User: Which surface of the CSD domain-containing protein from Vigna does this nanobody cover?

The target sequence is: MADTPRSKGTVKWFNQDKGFGFITPQDGSSDVFVHYTAIRSDGYRSLTDGQSVEYLIVYENDGRPSAVDVTLATTGDVTSATTGEVTPATTGEVTPAV

The starting nanobody is: QVQLQESGGGLVQAGGSLRLSCAASGRSFKIITMGWYRQAPGKERELVATIDSEGGTRYADSVRGRFTIARDNAKNTVYLQMNSLNPEDTAVYYCNADIWDIALRDYYEYWGQGTQVTVSS

Computed backbone of the complex, before any changes:
């Protein structure tokens, strides 16, 4: 089951009525589109805002970065925030003050 | 920029049917989802139905089995077939679209102006 490294990120928002949302990548790159069918289907096909996830990125023909094979990231130390911003626990955040 | 144009509302007797249409127009966009919401007097706007680009549909429990959402991709148009209407379906129906702007590489949400549906008993 181990293969190419998976991207990590946090669910920016997910609209259950519409079946899509966006993921904010941990590396600071552009938000990634996620459709509910891309969520690994072991029973749960929805996401919660602020949830930590792992995924692979593909690009649509229109240039939209999209997530595939999305799973919950239970081992990451990305703090699950209901709202607002949080400082990652590990990544060498060398940003002093603004 | 994208504009949404609704049509098909009106007055109908209970048990009757209506078909709403909503066309999206503009340039350099792709539709992520389209759908319908409604707002009755004194109530909050609520979901009626949505359809995504893969053809997946979602319905409010109150309309399931009576309303059918469908889309015509060539015309960027979504339809809501409303059957077995009852007075509780009386509301302003709003078209909603979620758009990927190809040139700006960003997501936008648009709402129509609304169309009145009145179901008399």
């Amino acid at each position: 089951m181990a293969d190419t490294p998976r991207s990590k990120g946090t669910v920016k928002w997910f609209n259950q009525d519409k079946g899509f949302g966006f993921i904010t990548p941990q590396d600071g790159s552009s938000d990634v589109f996620v459709h509910y069918t891309a969520i690994r289907s072991d029973g749960y096909r929805s996401l919660t805002d602020g949830q930590s996830v792992e995924y692979l990125i593909v690009y649509e023909n229109d240039g939209r970065p999209s997530a595939v094979d999305v799973t919950l990231a239970t081992t990451g130390d990305v703090t699950s925030a209901t709202t607002g911003e949080v400082t990652p626990a590990t990544t060498g955040e060398v940003t002093p003050a603004v | 920029q994208v504009q949404l144009q609704e049509s098909g509302g009106g007055l109908v007797q209970a048990g009757g049917s209506l078909r709403l249409s909503c066309a999206a127009s503009g340039r350099s966009f792709k539709i992520i989802t389209m759908g319908w919401y409604r707002q009755a007097p004194g109530k909050e706007r609520e979901l009626v139905a949505t359809i995504d680009s893969e053809g997946g549909t979602r319905y409010a429990d109150s309309v399931r089995g009576r309303f059918t959402i469908a889309r015509d991709n060539a015309k960027n148009t979504v339809y809501l077939q409303m059957n077995s209407l009852n007075p509780e379906d009386t509301a302003v129906y709003y078209c909603n679209a979620d758009i990927w702007d190809i040139a700006l590489r960003d997501y936008y949400e648009y709402w129509g102006q609304g169309t009145q549906v009145t179901v008399s008993s």

Expert: It covers a face made of strands and loops. Numbering sequentially along each chain, including the nanobody, the target presents the aromatic strand residues Trp13, Phe20, Phe22, Phe33 and His35. Asp17 and Lys18 lie in a neighbouring loop, Tyr36 is in a helix, and another stretch runs from Asp62 to Pro65. The binder meets this surface with all three CDR loops and some framework.

Every structure and outcome here reflects how a prediction model sees the interface, and none is a laboratory measurement. Each trial makes substitutions in the working design, meaning the best binder so far, and is compared with it.

User: The first trial puts methionine in place of Arg58 and asparagine in place of Asp98. What is the consequence for binding?

Expert: Greatly reduced binding is predicted. Arg58 in CDR2 hydrogen-bonds to the backbone of target Gln16 and lies against target Asp17, while Asp98 in CDR3 forms a salt bridge with target Lys18. The variant has no reliable pose. Losing either charge could be responsible.

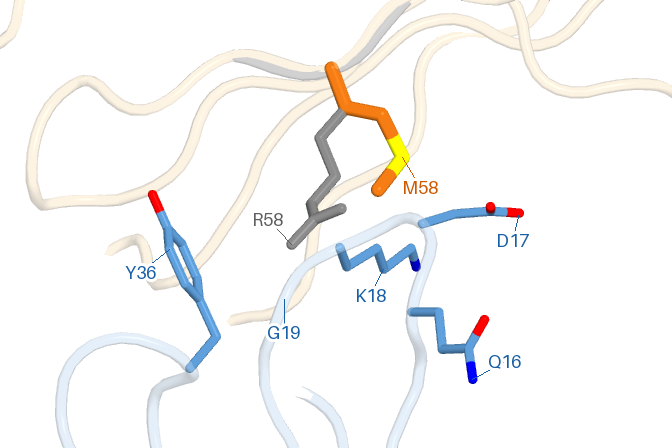
Methionine in place of Arg58, superimposed near target Gln16 and Asp17, with the old side chain gray, the new one orange and target residues blue. Here and below, any dashes link polar atoms that lie close in one sampled model; a bond that most other predictions lack is treated as absent in the text.

User: True or false: with valine in place of Arg58 and lysine in place of Tyr107, the binder no longer binds as well.

Expert: True, it is predicted to bind far less well. Tyr107 in CDR3 rests against the target's Trp13, Phe20 and Phe22, and no convincing complex emerges after the change. Lysine probably replaces that ring poorly, though valine also removes Arg58's hydrogen bond.

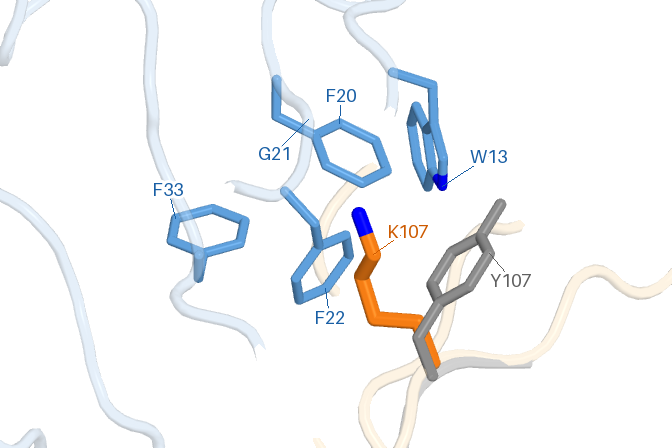
Lysine in place of Tyr107, superimposed near target Trp13, Phe20 and Phe22.

User: Will the target be bound less tightly with proline in place of Tyr107?

Expert: Yes, much less tightly in the prediction. This substitution alone leaves the binder without a dependable pose. Proline probably cannot cover the three target rings as tyrosine does, and it may also distort the loop.

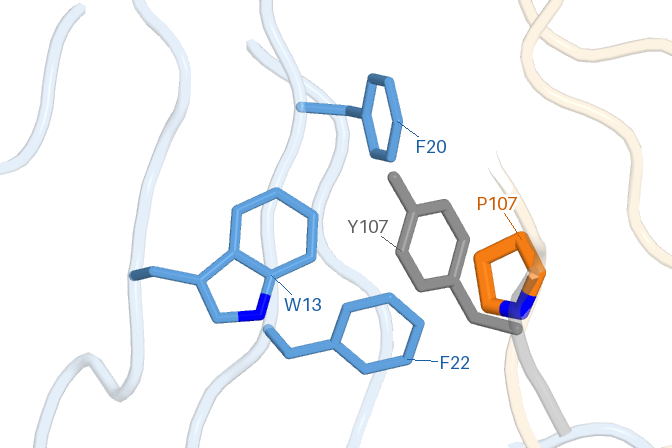
Proline in place of Tyr107, beside target Trp13, Phe20 and Phe22.

User: Summarise the effect of histidine in place of Ile32 with phenylalanine in place of Glu109.

Expert: Predicted binding falls sharply. Ile32 in CDR1 makes nonpolar contact with target Phe20 and Phe33, and Glu109 in CDR3 supplies another salt bridge to target Lys18. The variant's placement is uncertain, and either the added polarity at 32 or the missing charge at 109 could explain it.

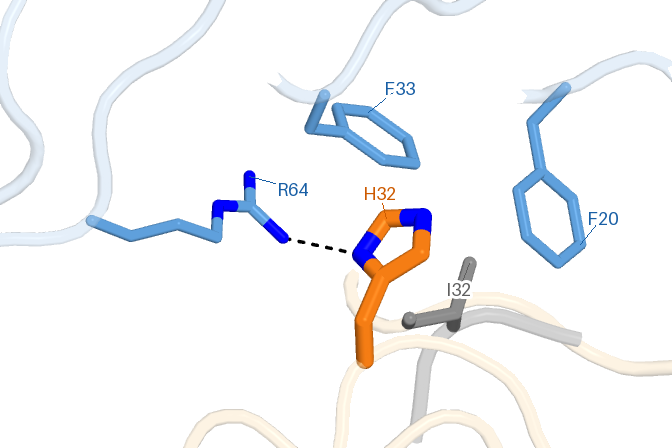
Histidine in place of Ile32, beside target Phe20 and Phe33.

User: True or false: leucine in place of Asp52 weakens binding.

Expert: True, the model expects weaker binding. Asp52 in CDR2 touches target His35 and hydrogen-bonds to it, whereas leucine leans on target Tyr36 instead. The new nonpolar contact apparently does not repay the lost polar one.

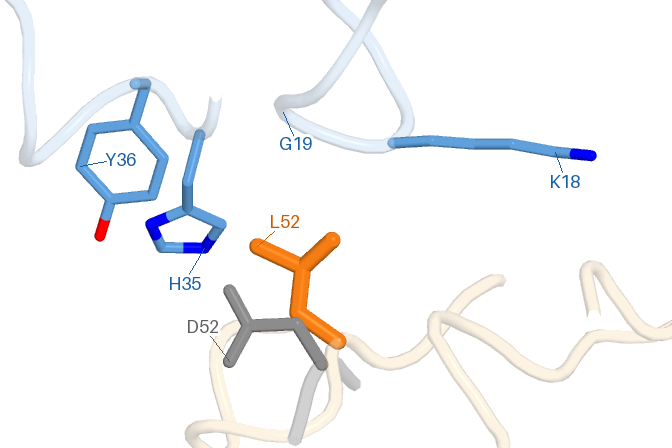
Leucine in place of Asp52, near target His35 and Tyr36.

User: Is the hold looser with arginine in place of both Thr33 and Tyr107?

Expert: Yes, it is predicted to be far looser. Thr33 in CDR1 and Tyr107 both touch target Phe20, and the variant finds no clear pose. Two long, charged side chains may suit this aromatic patch badly, but their effects cannot be separated.

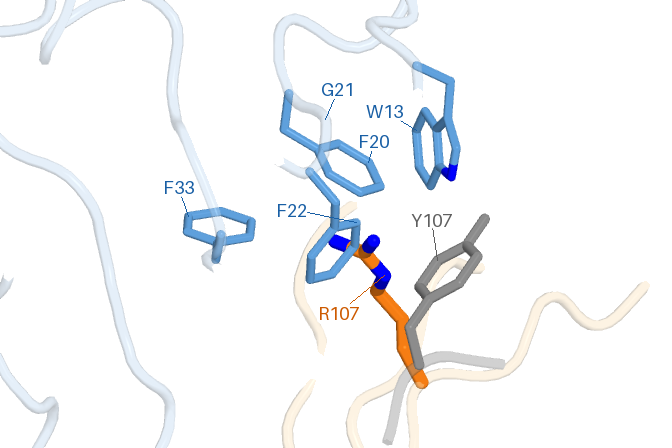
Arginine in place of Tyr107, superimposed near target Trp13, Phe20 and Phe22.

User: What does arginine in place of Asn96 do to binding?

Expert: It greatly reduces computed binding. Asn96 in CDR3 hydrogen-bonds to target Lys18, and with arginine there is no trustworthy complex. A small hydrogen-bond acceptor becomes a bulky positive group, which probably crowds and repels the lysine.

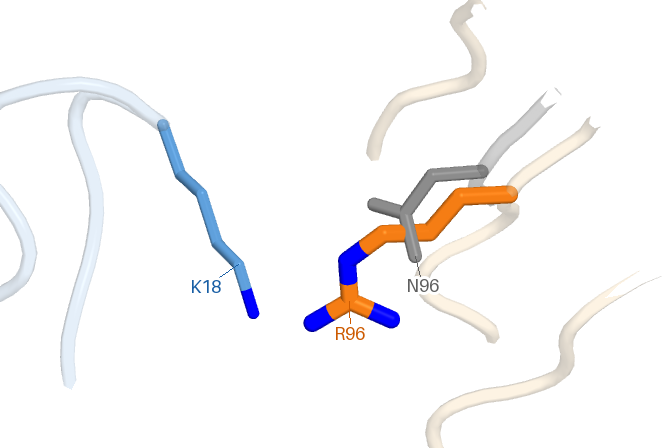
Arginine in place of Asn96, beside target Lys18.

User: True or false: with leucine in place of Gly56 and tyrosine in place of Arg58, the binder falls short of the working design.

Expert: False; it is predicted to bind better. Gly56 in CDR2 only grazes target Tyr36, while leucine settles against the ring. Tyr58 stays against target Asp17 but lacks arginine's hydrogen bond to the target backbone.

Elsewhere, the binder's framework Tyr37 gains a hydrogen bond to target Lys18, and Thr50 in CDR2 now touches that lysine. Binder Asp52 and Asp98 lose some packing against target His35 and Lys18, respectively, but keep their polar bonds. Added nonpolar contact and a better enclosed lysine may both help, though neither substitution can take the credit alone. The pair is carried into the working design.

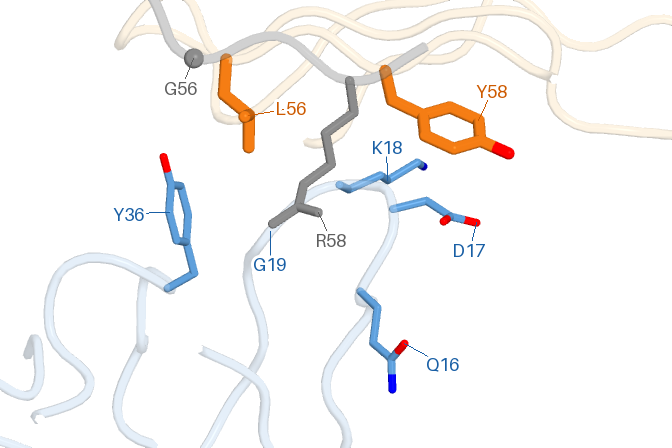
Leucine in place of Gly56 and tyrosine in place of Arg58, near target Asp17 and Tyr36.

User: Will binding be less tight with tyrosine in place of Asn96 and threonine in place of Tyr107?

Expert: Yes, far less tight according to the model. No credible pose remains. Tyrosine may be too large where Asn96 meets target Lys18, and threonine too small to cover the target's aromatic cluster. Either could be enough.

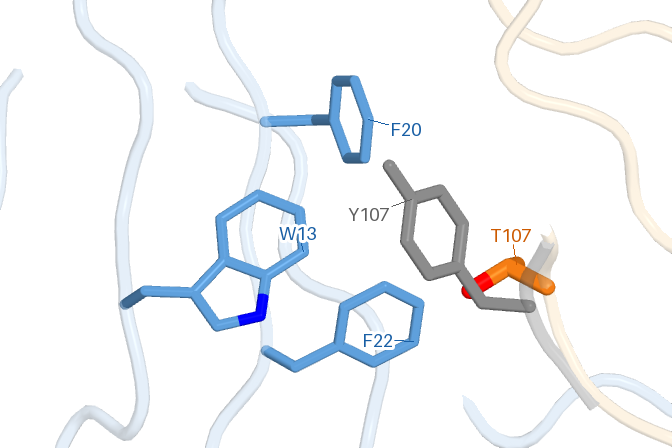
Threonine in place of Tyr107, superimposed near target Trp13, Phe20 and Phe22.

User: Sum up the effect of tyrosine in place of Asp98.

Expert: Much weaker binding is expected. Asp98 pairs with target Lys18 while touching target Phe20, and the variant cannot be placed reliably. A ring might seem a good neighbour for phenylalanine, but it removes the charge and probably overfills the space.

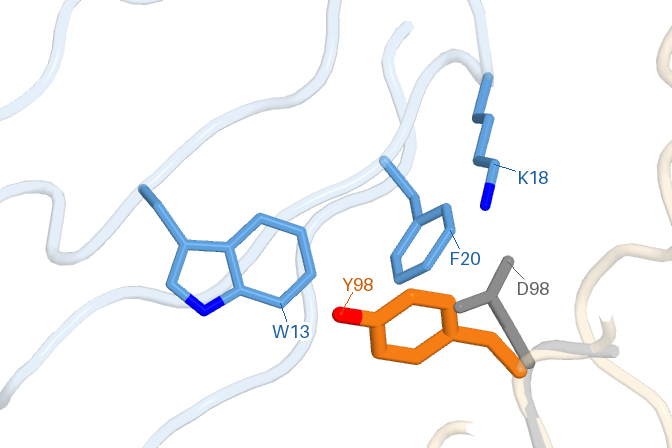
Tyrosine in place of Asp98, superimposed near target Lys18 and Phe20.

User: True or false: glutamate in place of Leu56, with arginine in place of Tyr107, binds less well.

Expert: True, and by a wide predicted margin. Leu56 lies on target Tyr36 and Tyr107 on the aromatic cluster, so both substitutions bring charge to ring surfaces. The pose becomes uncertain. Given the proline result, losing Tyr107 might suffice, so this says little about position 56.

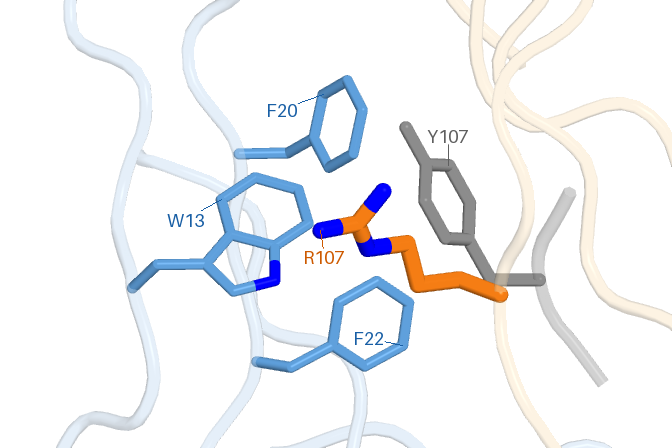
Arginine in place of Tyr107, beside target Trp13, Phe20 and Phe22.

User: Will the target be held less tightly with serine in place of Thr33?

Expert: Yes, much less tightly in the model. Serine still touches target Phe20, but binder Tyr37 loses its hydrogen bond to target Lys18, and binder Thr50 loses its contact there. Binder Ile32 now meets target Arg64, and binder Lys30 comes close to that like charge. Threonine's methyl group may help set how the binder sits.

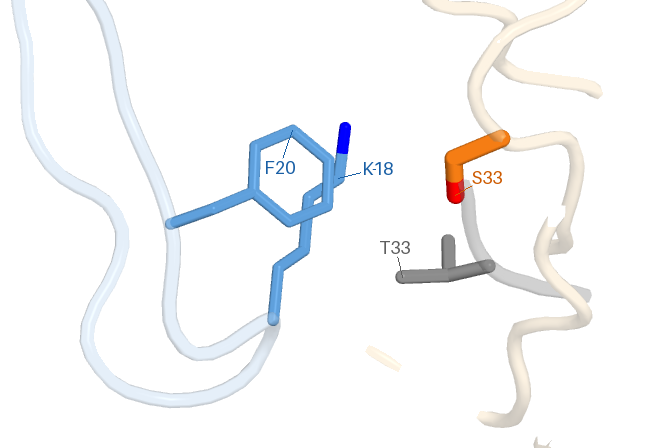
Serine in place of Thr33, near target Lys18 and Phe20.

User: What follows for binding from glutamate in place of Asp98?

Expert: A large predicted loss. Aspartate's salt bridge to target Lys18 and contact with target Phe20 give way to an unresolved pose, although the charge is retained. Taken with the tyrosine result, this suggests that the position needs a short side chain.

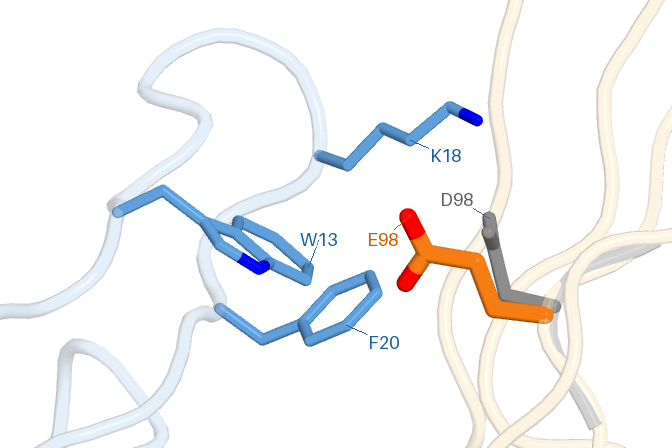
Glutamate in place of Asp98, superimposed near target Lys18 and Phe20.

User: True or false: with leucine in place of Arg105, the binder no longer matches the working design.

Expert: False; predicted binding improves. In the working design, Arg105 in CDR3 only brushes target Tyr59 and Gly63, whereas leucine rests against Gly63. Glycine leaves the backbone exposed, and a compact nonpolar side chain may fit there better than a long, flexible, charged one. Leu105 joins the working design.

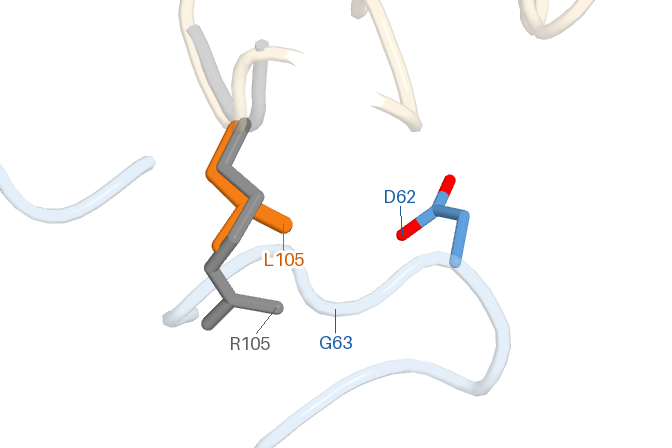
Leucine in place of Arg105, with the binders superimposed near target Asp62 and Gly63.

User: Does tyrosine in place of Lys30 loosen binding?

Expert: Yes, the predicted loosening is large. Lys30 in CDR1 touches target Asp62, and tyrosine reaches both Asp62 and Arg64. Binder Asp98 regains packing against target Lys18, but Tyr37's hydrogen bond and Thr50's contact with that lysine disappear. The ring may shift the binder, and it also removes a positive charge beside an acid.

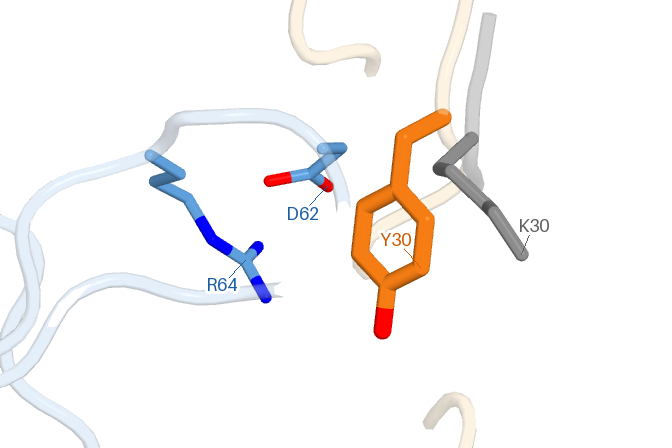
Tyrosine in place of Lys30, beside target Asp62 and Arg64.

User: Summarise the binding consequence of aspartate in place of Glu109.

Expert: Strongly reduced binding is predicted. Glutamate forms a salt bridge with target Lys18, while aspartate makes no consistent target contact, probably because it is too short. Binder Tyr37 also loses its hydrogen bond, and Lys30 nears target Arg64. New contacts from binder Thr50 to the target's Asp17 backbone and from binder Asp98 to Lys18 apparently do not compensate.

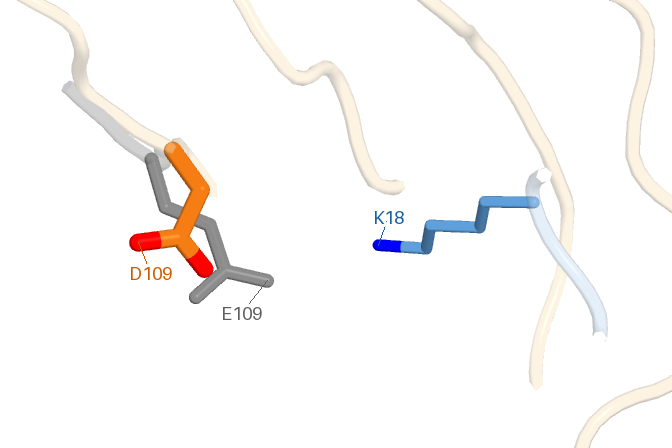
Aspartate in place of Glu109, near target Lys18.

User: True or false: the binder binds less well with valine in place of Ile32.

Expert: True, far less well by prediction. Isoleucine spans target Phe20 and Phe33, while valine yields no secure pose. Both are nonpolar and differ by just one carbon, which suggests that the exact fit matters.

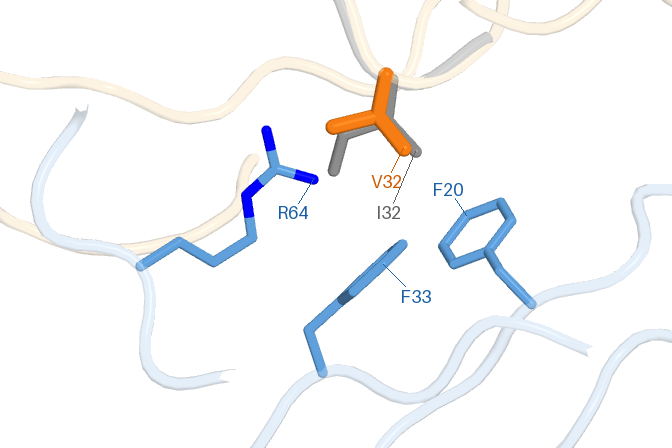
Valine in place of Ile32, superimposed near target Phe20 and Phe33.

User: Will the target be bound less tightly with glutamate in place of Ile32 and methionine in place of Leu56?

Expert: Yes, computed binding is much weaker. The model settles on no arrangement. Burying an acid against target Phe20 and Phe33 is probably costly, though methionine's effect on the contact with target Tyr36 cannot be separated out.

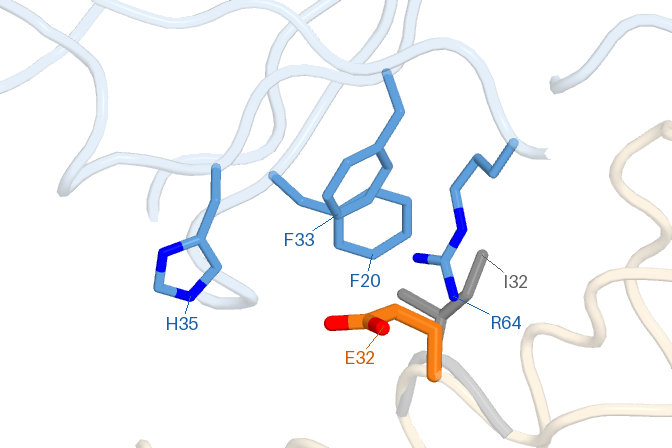
Glutamate in place of Ile32, superimposed near target Phe20 and Phe33.

User: What is the effect on binding of valine in place of Tyr107?

Expert: It is predicted to drop steeply. Tyrosine's contacts with target Trp13, Phe20 and Phe22 give way to another unreliable pose. Being nonpolar is apparently not enough, and the cluster probably needs a broad, flat partner.

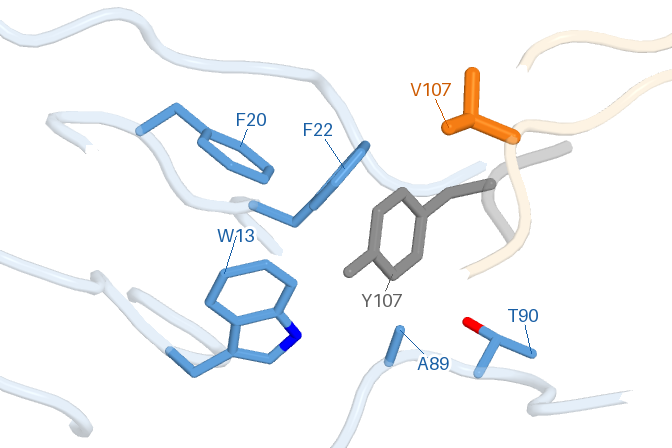
Valine in place of Tyr107, superimposed near target Trp13, Phe20 and Phe22.

User: Which design is best overall, and what does this target want from a binder?

Expert: The best carries leucine in place of Gly56, tyrosine in place of Arg58 and leucine in place of Arg105. It is predicted to bind far better than the starting nanobody, with moderate confidence in the interface.

Its sequence is: QVQLQESGGGLVQAGGSLRLSCAASGRSFKIITMGWYRQAPGKERELVATIDSEGLTYYADSVRGRFTIARDNAKNTVYLQMNSLNPEDTAVYYCNADIWDIALLDYYEYWGQGTQVTVSS

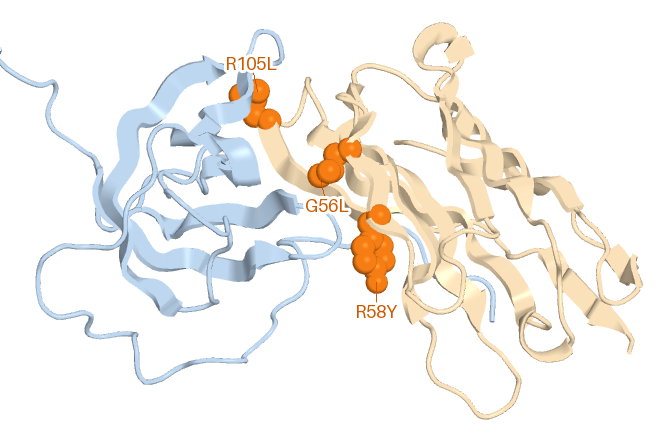
The whole final complex, with the target pale blue, the binder pale orange and side chains that differ from the start as orange spheres.

The predictions favor closely fitted cover for the target's aromatic face: the binder's Tyr107 over Trp13, Phe20 and Phe22, its Ile32 against Phe20 and Phe33, and its Thr33 beside Phe20. Around target Lys18 they favor polar partners of particular lengths, namely Asn96, the short acid Asp98 and the longer acid Glu109, supported by Tyr37.

Toward the edges, they favor binder Asp52 bonding to target His35, Lys30 beside target Asp62, Leu105 against target Gly63, and Leu56 with Tyr58 against target Tyr36 and Asp17. Binder Trp100 also covers target Asp62 through Pro65, though no trial tests it.

They argue against shrinking the side chains on the aromatic face, placing bulk or positive charge beside target Lys18, and assuming that similar residues are interchangeable. The predicted gains come at positions where the working design has loose or peripheral contacts, with the central side chains left intact.